# Nanobody design against a Vibrio phosphotyrosine phosphatase domain

Target, a Vibrio phosphotyrosine protein phosphatase I domain-containing protein: MDVTPIKVLFVCVKKGVRAAIAKAIVEQKSNGMIQATCSGFEPGPTPPVIIEELSNVLDVSITSESKTVFQYKKNDEDFDYVVTLCDKVSHEQCHMFIECVDVVCSHVPNRLHWTIPNLANALELTGNERTLFVKKVVEQINLKVMQLLEIVEAKKLKEPASY

Starting nanobody (VHH): QVQLVESGGGLVQAGGSLRLSCAASGRTSGILNMGWFRQAPGKEREFVAVVQVSSGRTDYAHSVKGRFTISRDNAKNTVYLQMNSLKPEDTAVYYCAVASPGRDLWVKFYWGQGTQVTVSS

A model of the two together, with the target as the first chain:
């Protein structure tokens, strides 16, 4: 049996809020199979109202405090997967962001790129519309996390354990 | 802390060529990649091309592959966009962009003011 967790680095194009959602979901669902780390890339505001909505939806504390992907590279930390989160249908410069992460993390064998809406888009909404938007983003991340778990589970079943 | 100065835009007939330049100055030692975006009237800004500083790798939007070439002069922190076989659909304001980390390692995207390219039929 392989007891070593798969290490996953989630990288948001922004300050790491979407990555923190992914980490929280993975910690709830992976049974210790995945050790997840969240990180950011571009500085910017993290509106408290969005953090509060997310914390209620996820029933855990979501923080806006994260390290950049470059801090993990500087510390020479190893990961099995790097997963980017970026909103390709809005103004997040995903092509430039993904290129940077692919170079910075070129030593990581598995690199995935997820299209996830920017939660700052909820700031133009109020009441139930804002809550629904936030829930939909959480569900999109949840779907992607479940797909990742299937990939990781399949890999663990195929690889011989070291005894 | 990065300043971008674009040049080379103008009016050209369909089938013609233009070469855009973008010179980066200021704190340029940490630039990760440099690229071009464009925005036509009434449309969202769209990706055109990118070059990675460390490797020289390039990537292009599908609509410009084979017609446009991005290149970089490493000594001068200048990126170029050679645009051949221009079509009226290429009419847009073209923006230079760079991604560069600050001292705190957070990355900013810096943008030029844009240069107009107009392709007449």
């Amino acid at each position: 049996m392989d007891v070593t967790p798969i290490k996953v680095l989630f990288v948001c194009v922004k300050k790491g809020v979407r990555a923190a959602i992914a980490k929280a979901i993975v910690e709830q669902k992976s049974n210790g199979m995945i050790q997840a780390t969240c990180s950011g890339f571009e500085p910017g505001p993290t509106p408290p109202v969005i953090i509060e909505e997310l914390s209620n939806v996820l029933d855990v504390s979501i923080t806006s405090e994260s390290k950049t992907v470059f801090q993990y590279k500087k510390n020479d930390e190893d990961f099995d997967y790097v997963v980017t989160l970026c909103d390709k249908v809005s103004h997040e410069q995903c092509h430039m962001f993904i290129e940077c992460v692919d170079v910075v993390c070129s030593h990581v064998p598995n690199r995935l790129h997820w299209t996830i809406p920017n939660l700052a888009n909820a700031l133009e909404l109020t009441g139930n519309e804002r809550t629904l938007f936030v829930k939909k983003v959480v569900e999109q991340i949840n779907l992607k996390v479940m797909q990742l778990l299937e990939i990781v589970e399949a890999k663990k079943l195929k690889e011989p354990a070291s005894y | 802390q990065v300043q971008l100065v674009e040049s080379g835009g103008g009016l050209v007939q369909a089938g013609g060529s233009l070469r855009l330049s973008c010179a980066a100055s200021g704190r340029t030692s940490g630039i990760l990649n440099m690229g071009w975006f464009r925005q036509a009237p009434g449309k969202e800004r769209e990706f055109v091309a990118v070059v990675q500083v460390s490797s020289g790798r390039t990537d292009y939007a599908h609509s410009v592959k084979g017609r446009f070439t991005i290149s970089r002069d490493n000594a001068k922190n200048t990126v170029y966009l050679q645009m051949n076989s221009l079509k009226p659909e290429d009419t847009a304001v073209y923006y230079c962009a760079v991604a560069s980390p600050g001292r705190d390692l957070w990355v900013k995207f810096y943008w030029g003011q844009g240069t107009q390219v107009t392709v007449s039929s």

The site combined a target loop, Gly40 to Pro43, with helical stretches around Phe70 and from His95 to Val103. The starting nanobody's CDR3 covered the loop and reached Phe70, while CDR1, CDR2 and several framework residues met the target between His91 and Val103. Residues are numbered sequentially along each chain, not by an antibody scheme.

All structures were computational predictions, and all outcomes came from scoring their interfaces rather than from measurement.

## Round 1: A97I

The CDR3 mutation A97I scored above the starting design and became the current lead. Ala97 had touched only target Met96, whereas isoleucine also reached target Gln93. The larger, branched side chain probably filled space that alanine had left empty.

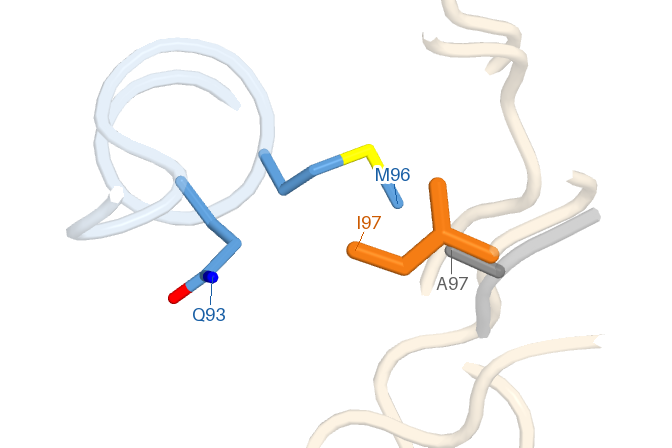
A97I beside target Gln93 and Met96, with the old side chain in gray, the new one in orange and target residues in blue. Dashes in these pictures mark polar contacts in a single prediction; the text goes by what most predictions agree on, which may be fewer bonds.

## Round 2: Q52H

With Q52H in CDR2, the nanobody was predicted to bind better, and the mutation was kept. In the current lead, Gln52 had rested against target Glu99 and Val103 and hydrogen-bonded to the Glu99 backbone. Histidine retained the packing without the bond, so its flat ring may simply have fitted this helical surface better. Elsewhere, binder Trp106 picked up target Ser66, and binder Asn33 stopped packing against target Met96.

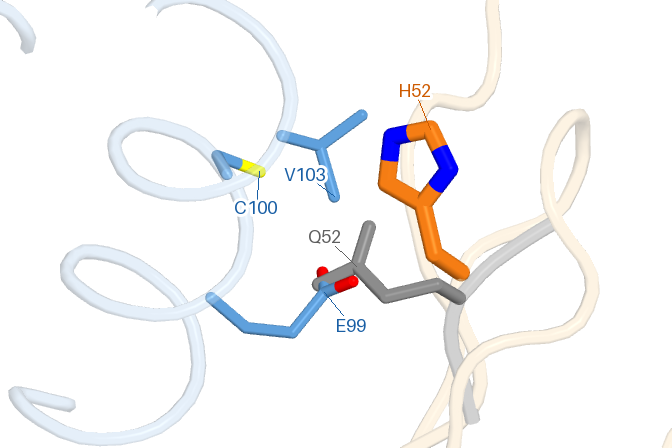
Q52H with target Glu99, Cys100 and Val103.

## Round 3: K108I

K108I, in CDR3, scored far below the current lead and was dropped. Lys108 had lain against target Pro43, but the variant could not be placed reliably on the target, leaving no new contacts to interpret. A long, flexible, charged side chain may suit this spot better than a branched hydrophobic one.

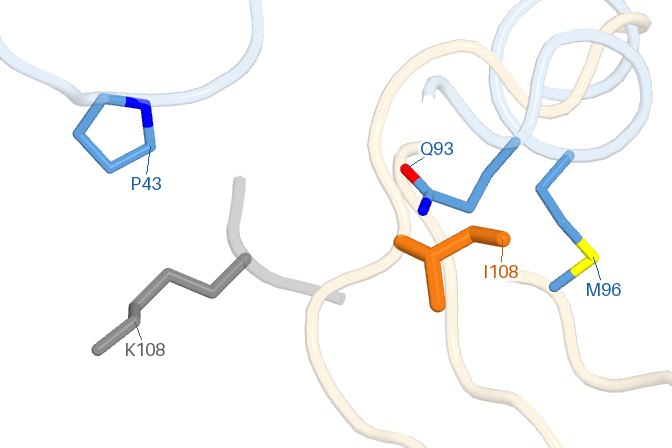
K108I, with the variant laid onto the earlier design's pose, and target Pro43, Gln93 and Met96.

## Round 4: L105W

The CDR3 mutation L105W was expected neither to help nor to hurt, so leucine stayed. Leu105 had contacted target Phe70 and Gln71, while tryptophan met only Phe70. Any benefit from pairing aromatic rings may have been offset by the loss of Gln71.

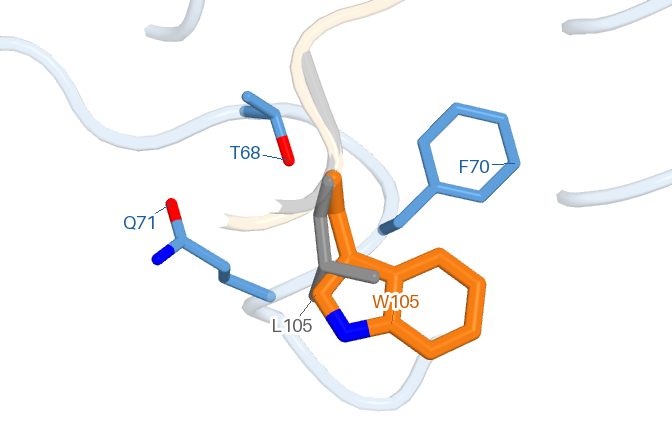
L105W alongside target Thr68, Phe70 and Gln71.

## Round 5: I97M

I97M, in CDR3, underperformed the current lead in silico by a wide margin and was discarded. Ile97 had sat against target Gln93 and Met96, whereas methionine yielded no dependable model of the complex. Both side chains are hydrophobic, which suggests that the compact, branched shape of isoleucine mattered.

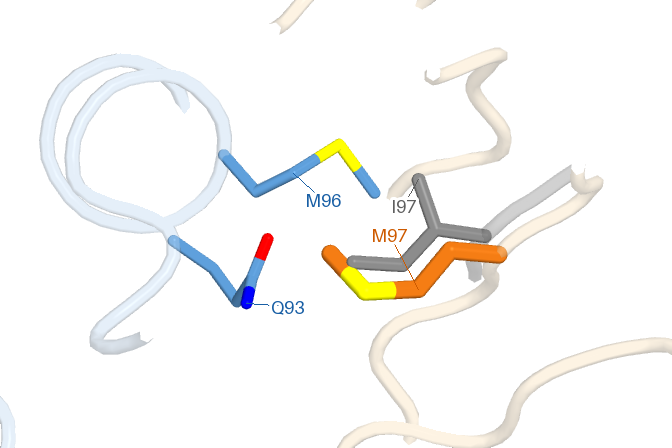
I97M with target Gln93 and Met96.

## Round 6: S55T

S55T, in CDR2, scored about level with the current lead and was not adopted. Ser55 had only grazed target Val103, and threonine made no consistent contact. At this edge of the interface, an extra methyl group apparently had little to act on.

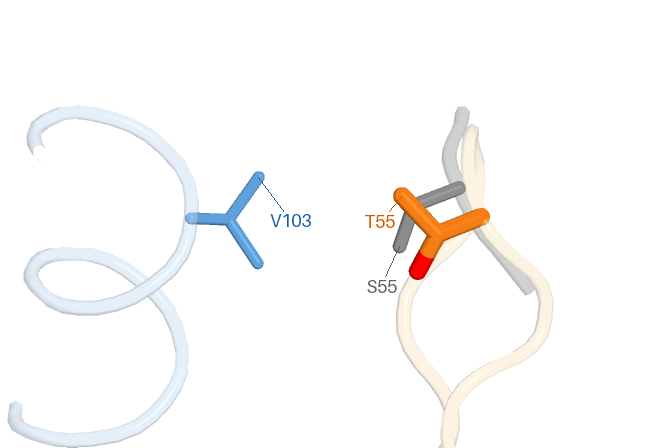
S55T and target Val103.

## Round 7: V107F

The CDR3 mutation V107F was expected to reduce affinity, and valine was retained. Both residues lay against target Phe41 and Phe70 and made a backbone-to-backbone hydrogen bond with Phe41.

The differences appeared around them. Binder Leu32 and Asn33 gained packing against target Phe41 and Met96, respectively, and binder Leu105 gained a backbone hydrogen bond to target Thr68, but binder Lys108 lost target Pro43. These shifts do not clearly explain the result, though the bulky ring may have displaced its neighbours.

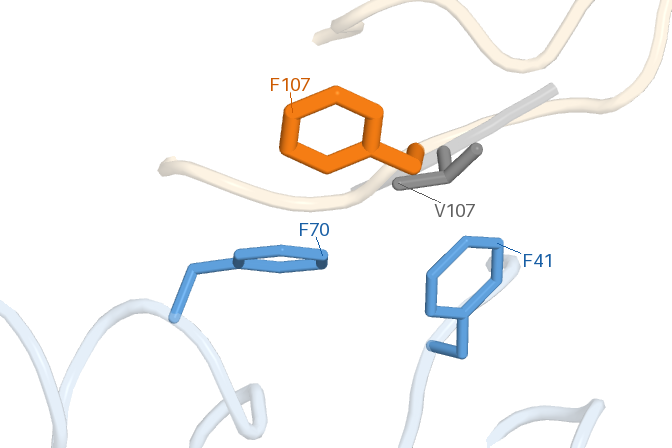
V107F beside target Phe41 and Phe70.

## Round 8: P101L

P101L, in CDR3, outperformed the current lead in silico and was carried forward. Pro101 had made no lasting contact with the target, but leucine reached target Phe70, whose ring is a good partner for an aliphatic side chain. Binder Leu105 also gained a backbone hydrogen bond to target Thr68, while binder Trp106 lost a contact with target Lys67. The benefit could have come from the new packing, from freeing the backbone of proline's constraint, or from both.

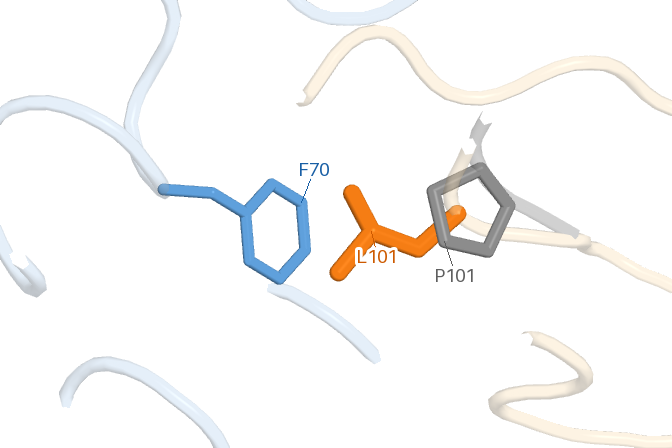
P101L with target Phe70.

## Round 9: F109L

With F109L in CDR3, the nanobody was predicted to bind worse, and the current lead stood. Phe109 had spanned target Phe41, Glu42, Gln93 and Met96. Leucine held on to Glu42 and Gln93 but lost the hydrophobic partners, Phe41 and Met96, which probably accounted for the decline.

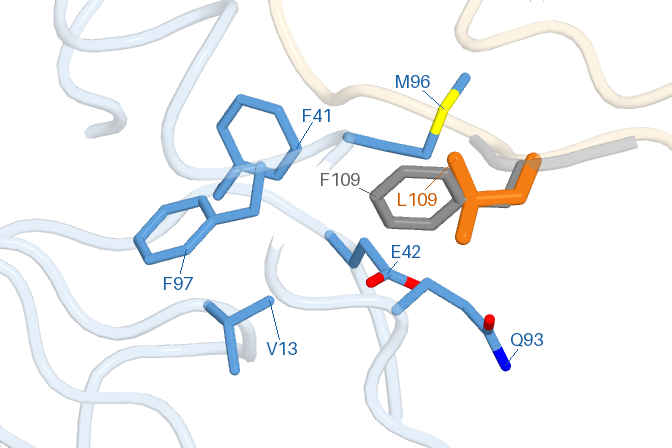
F109L amid target Val13, Phe41, Glu42, Gln93, Met96 and Phe97.

## Round 10: F109V

F109V, at the same position, scored below the current lead and was set aside. Valine lost phenylalanine's contacts with target Phe41 and Met96 and merely brushed Glu42 and Gln93. Binder Lys108 also came away from target Pro43, although binder Asn33 regained packing against target Met96. Together with F109L, this suggested that smaller aliphatic side chains lacked the reach of the ring.

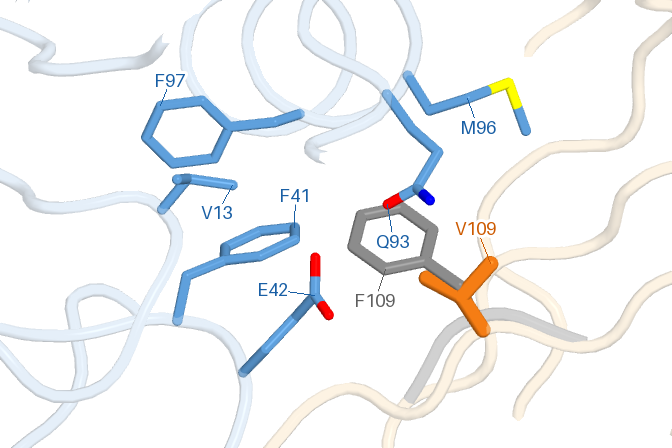
F109V amid target Val13, Phe41, Glu42, Gln93, Met96 and Phe97.

## Round 11: S54I

The CDR2 mutation S54I left predicted binding about the same and was not kept. Neither serine nor isoleucine engaged the target consistently, so the added hydrophobic surface presumably had nothing to bury itself against.

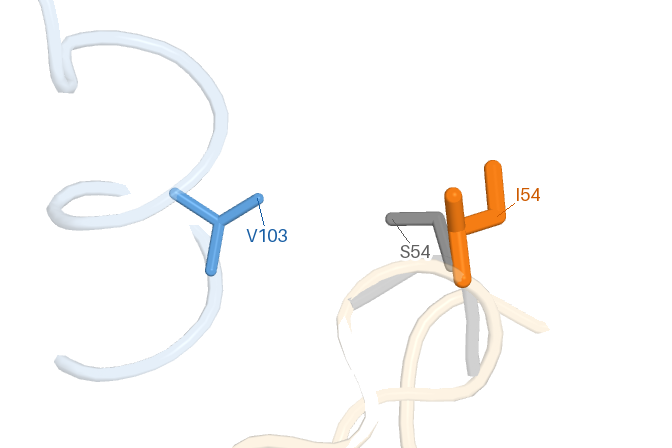
S54I and target Val103.

## Round 12: L32F

L32F, in CDR1, was expected to reduce affinity sharply and was rejected. Leu32 had touched both target Phe70 and Cys100, but phenylalanine kept only Cys100. Next door, binder Asn33 lost its hydrogen bond to the backbone of target Met96. The rigid ring probably did not fit leucine's space and disturbed this part of CDR1.

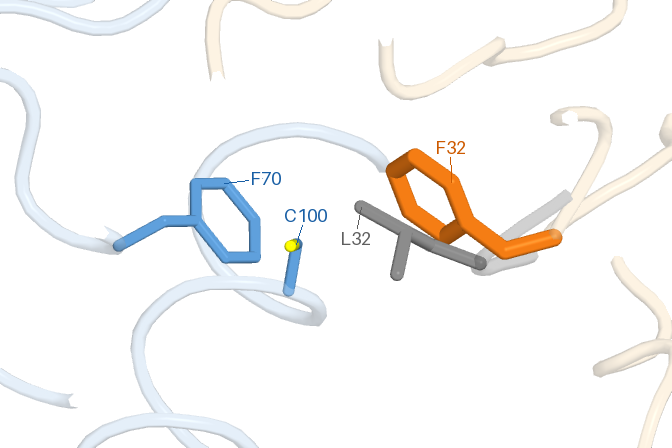
L32F with target Phe70 and Cys100.

## Round 13: D59L

D59L, in CDR2, roughly matched the current lead in silico, and aspartate remained. Asp59 had no regular target partner in the current lead, and leucine only skimmed target His95. In the starting design Asp59 had been near the similarly charged target Glu99, but removing its charge at this stage brought no evident benefit.

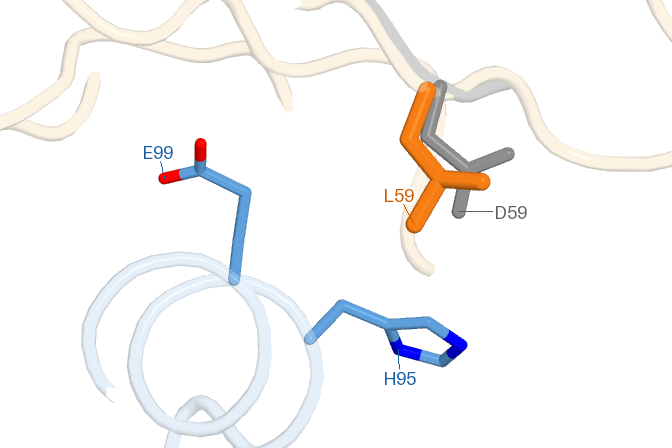
D59L alongside target His95 and Glu99.

## Round 14: G35V

With G35V in CDR1, the nanobody was predicted to bind far worse, so glycine stayed. Gly35 had been in marginal contact with target Met96. The variant adopted a different pose, with valine against target Phe70. The earlier arrangement probably had no room for a branched side chain here.

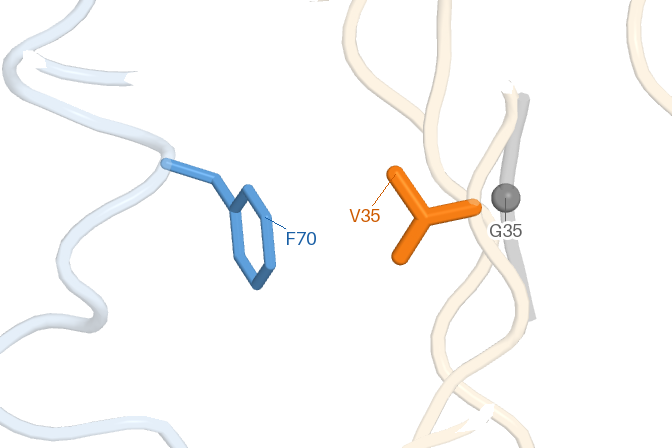
G35V and target Phe70, with the old binder laid onto the new pose.

## Round 15: S55Y

S55Y, in CDR2, scored on a par with the current lead and was not taken up. Tyrosine settled against target Val103, which serine had scarcely reached, but binder Val50 lost its contact with target Glu99. The changes may have cancelled out, or, as S55T also suggested, this position may matter little.

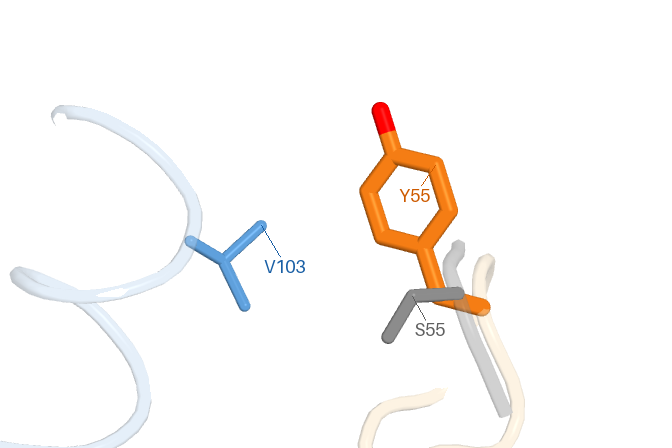
S55Y with target Val103.

## The final design

The best design was the lead from round 8, carrying Q52H/A97I/P101L. It scored far above the starting nanobody, and its interface was predicted with confidence.

Final sequence: QVQLVESGGGLVQAGGSLRLSCAASGRTSGILNMGWFRQAPGKEREFVAVVHVSSGRTDYAHSVKGRFTISRDNAKNTVYLQMNSLKPEDTAVYYCIVASLGRDLWVKFYWGQGTQVTVSS

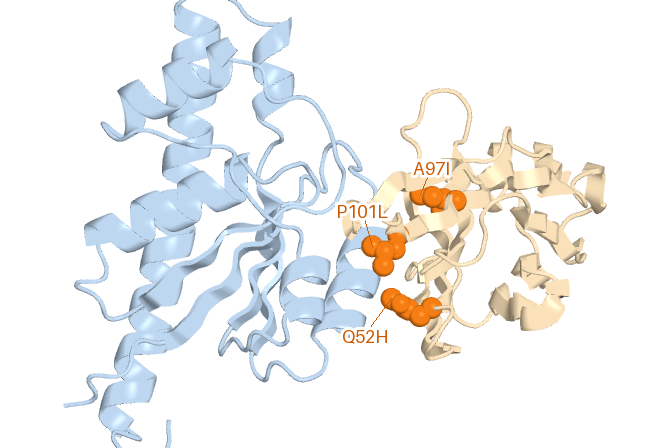
The whole final complex, with the target in pale blue, the binder in pale orange and the side chains that differ from the start as orange spheres.

## What this target wants from a binder

The predictions favored well-fitted hydrophobic packing around target Phe41, Phe70 and Met96, supplied mostly by CDR3. On the binder, that meant branched Ile97 against target Gln93 and Met96, aliphatic Leu32, Leu101 and Val107 around target Phe70, and aromatic Phe109 bridging target Phe41 and Met96. In CDR2, His52 was preferred to glutamine beside target Glu99 and Val103.

The modelled interface also held hydrogen bonds from binder Asn33, Glu44, Leu105 and Val107 to target Met96, His91, Thr68 and Phe41, respectively. Binder Trp106 covered the target loop from Gly40 to Pro43, though no mutation tested its contribution.

The predictions disfavored extra bulk at binder positions 32, 35 and 107, smaller aliphatic residues at 109, methionine at 97 and isoleucine in place of Lys108. They were indifferent to the mutations tried at 54, 55, 59 and 105. Overall, they favored a larger side chain where it reached more of the target while leaving the pose and the central contacts intact.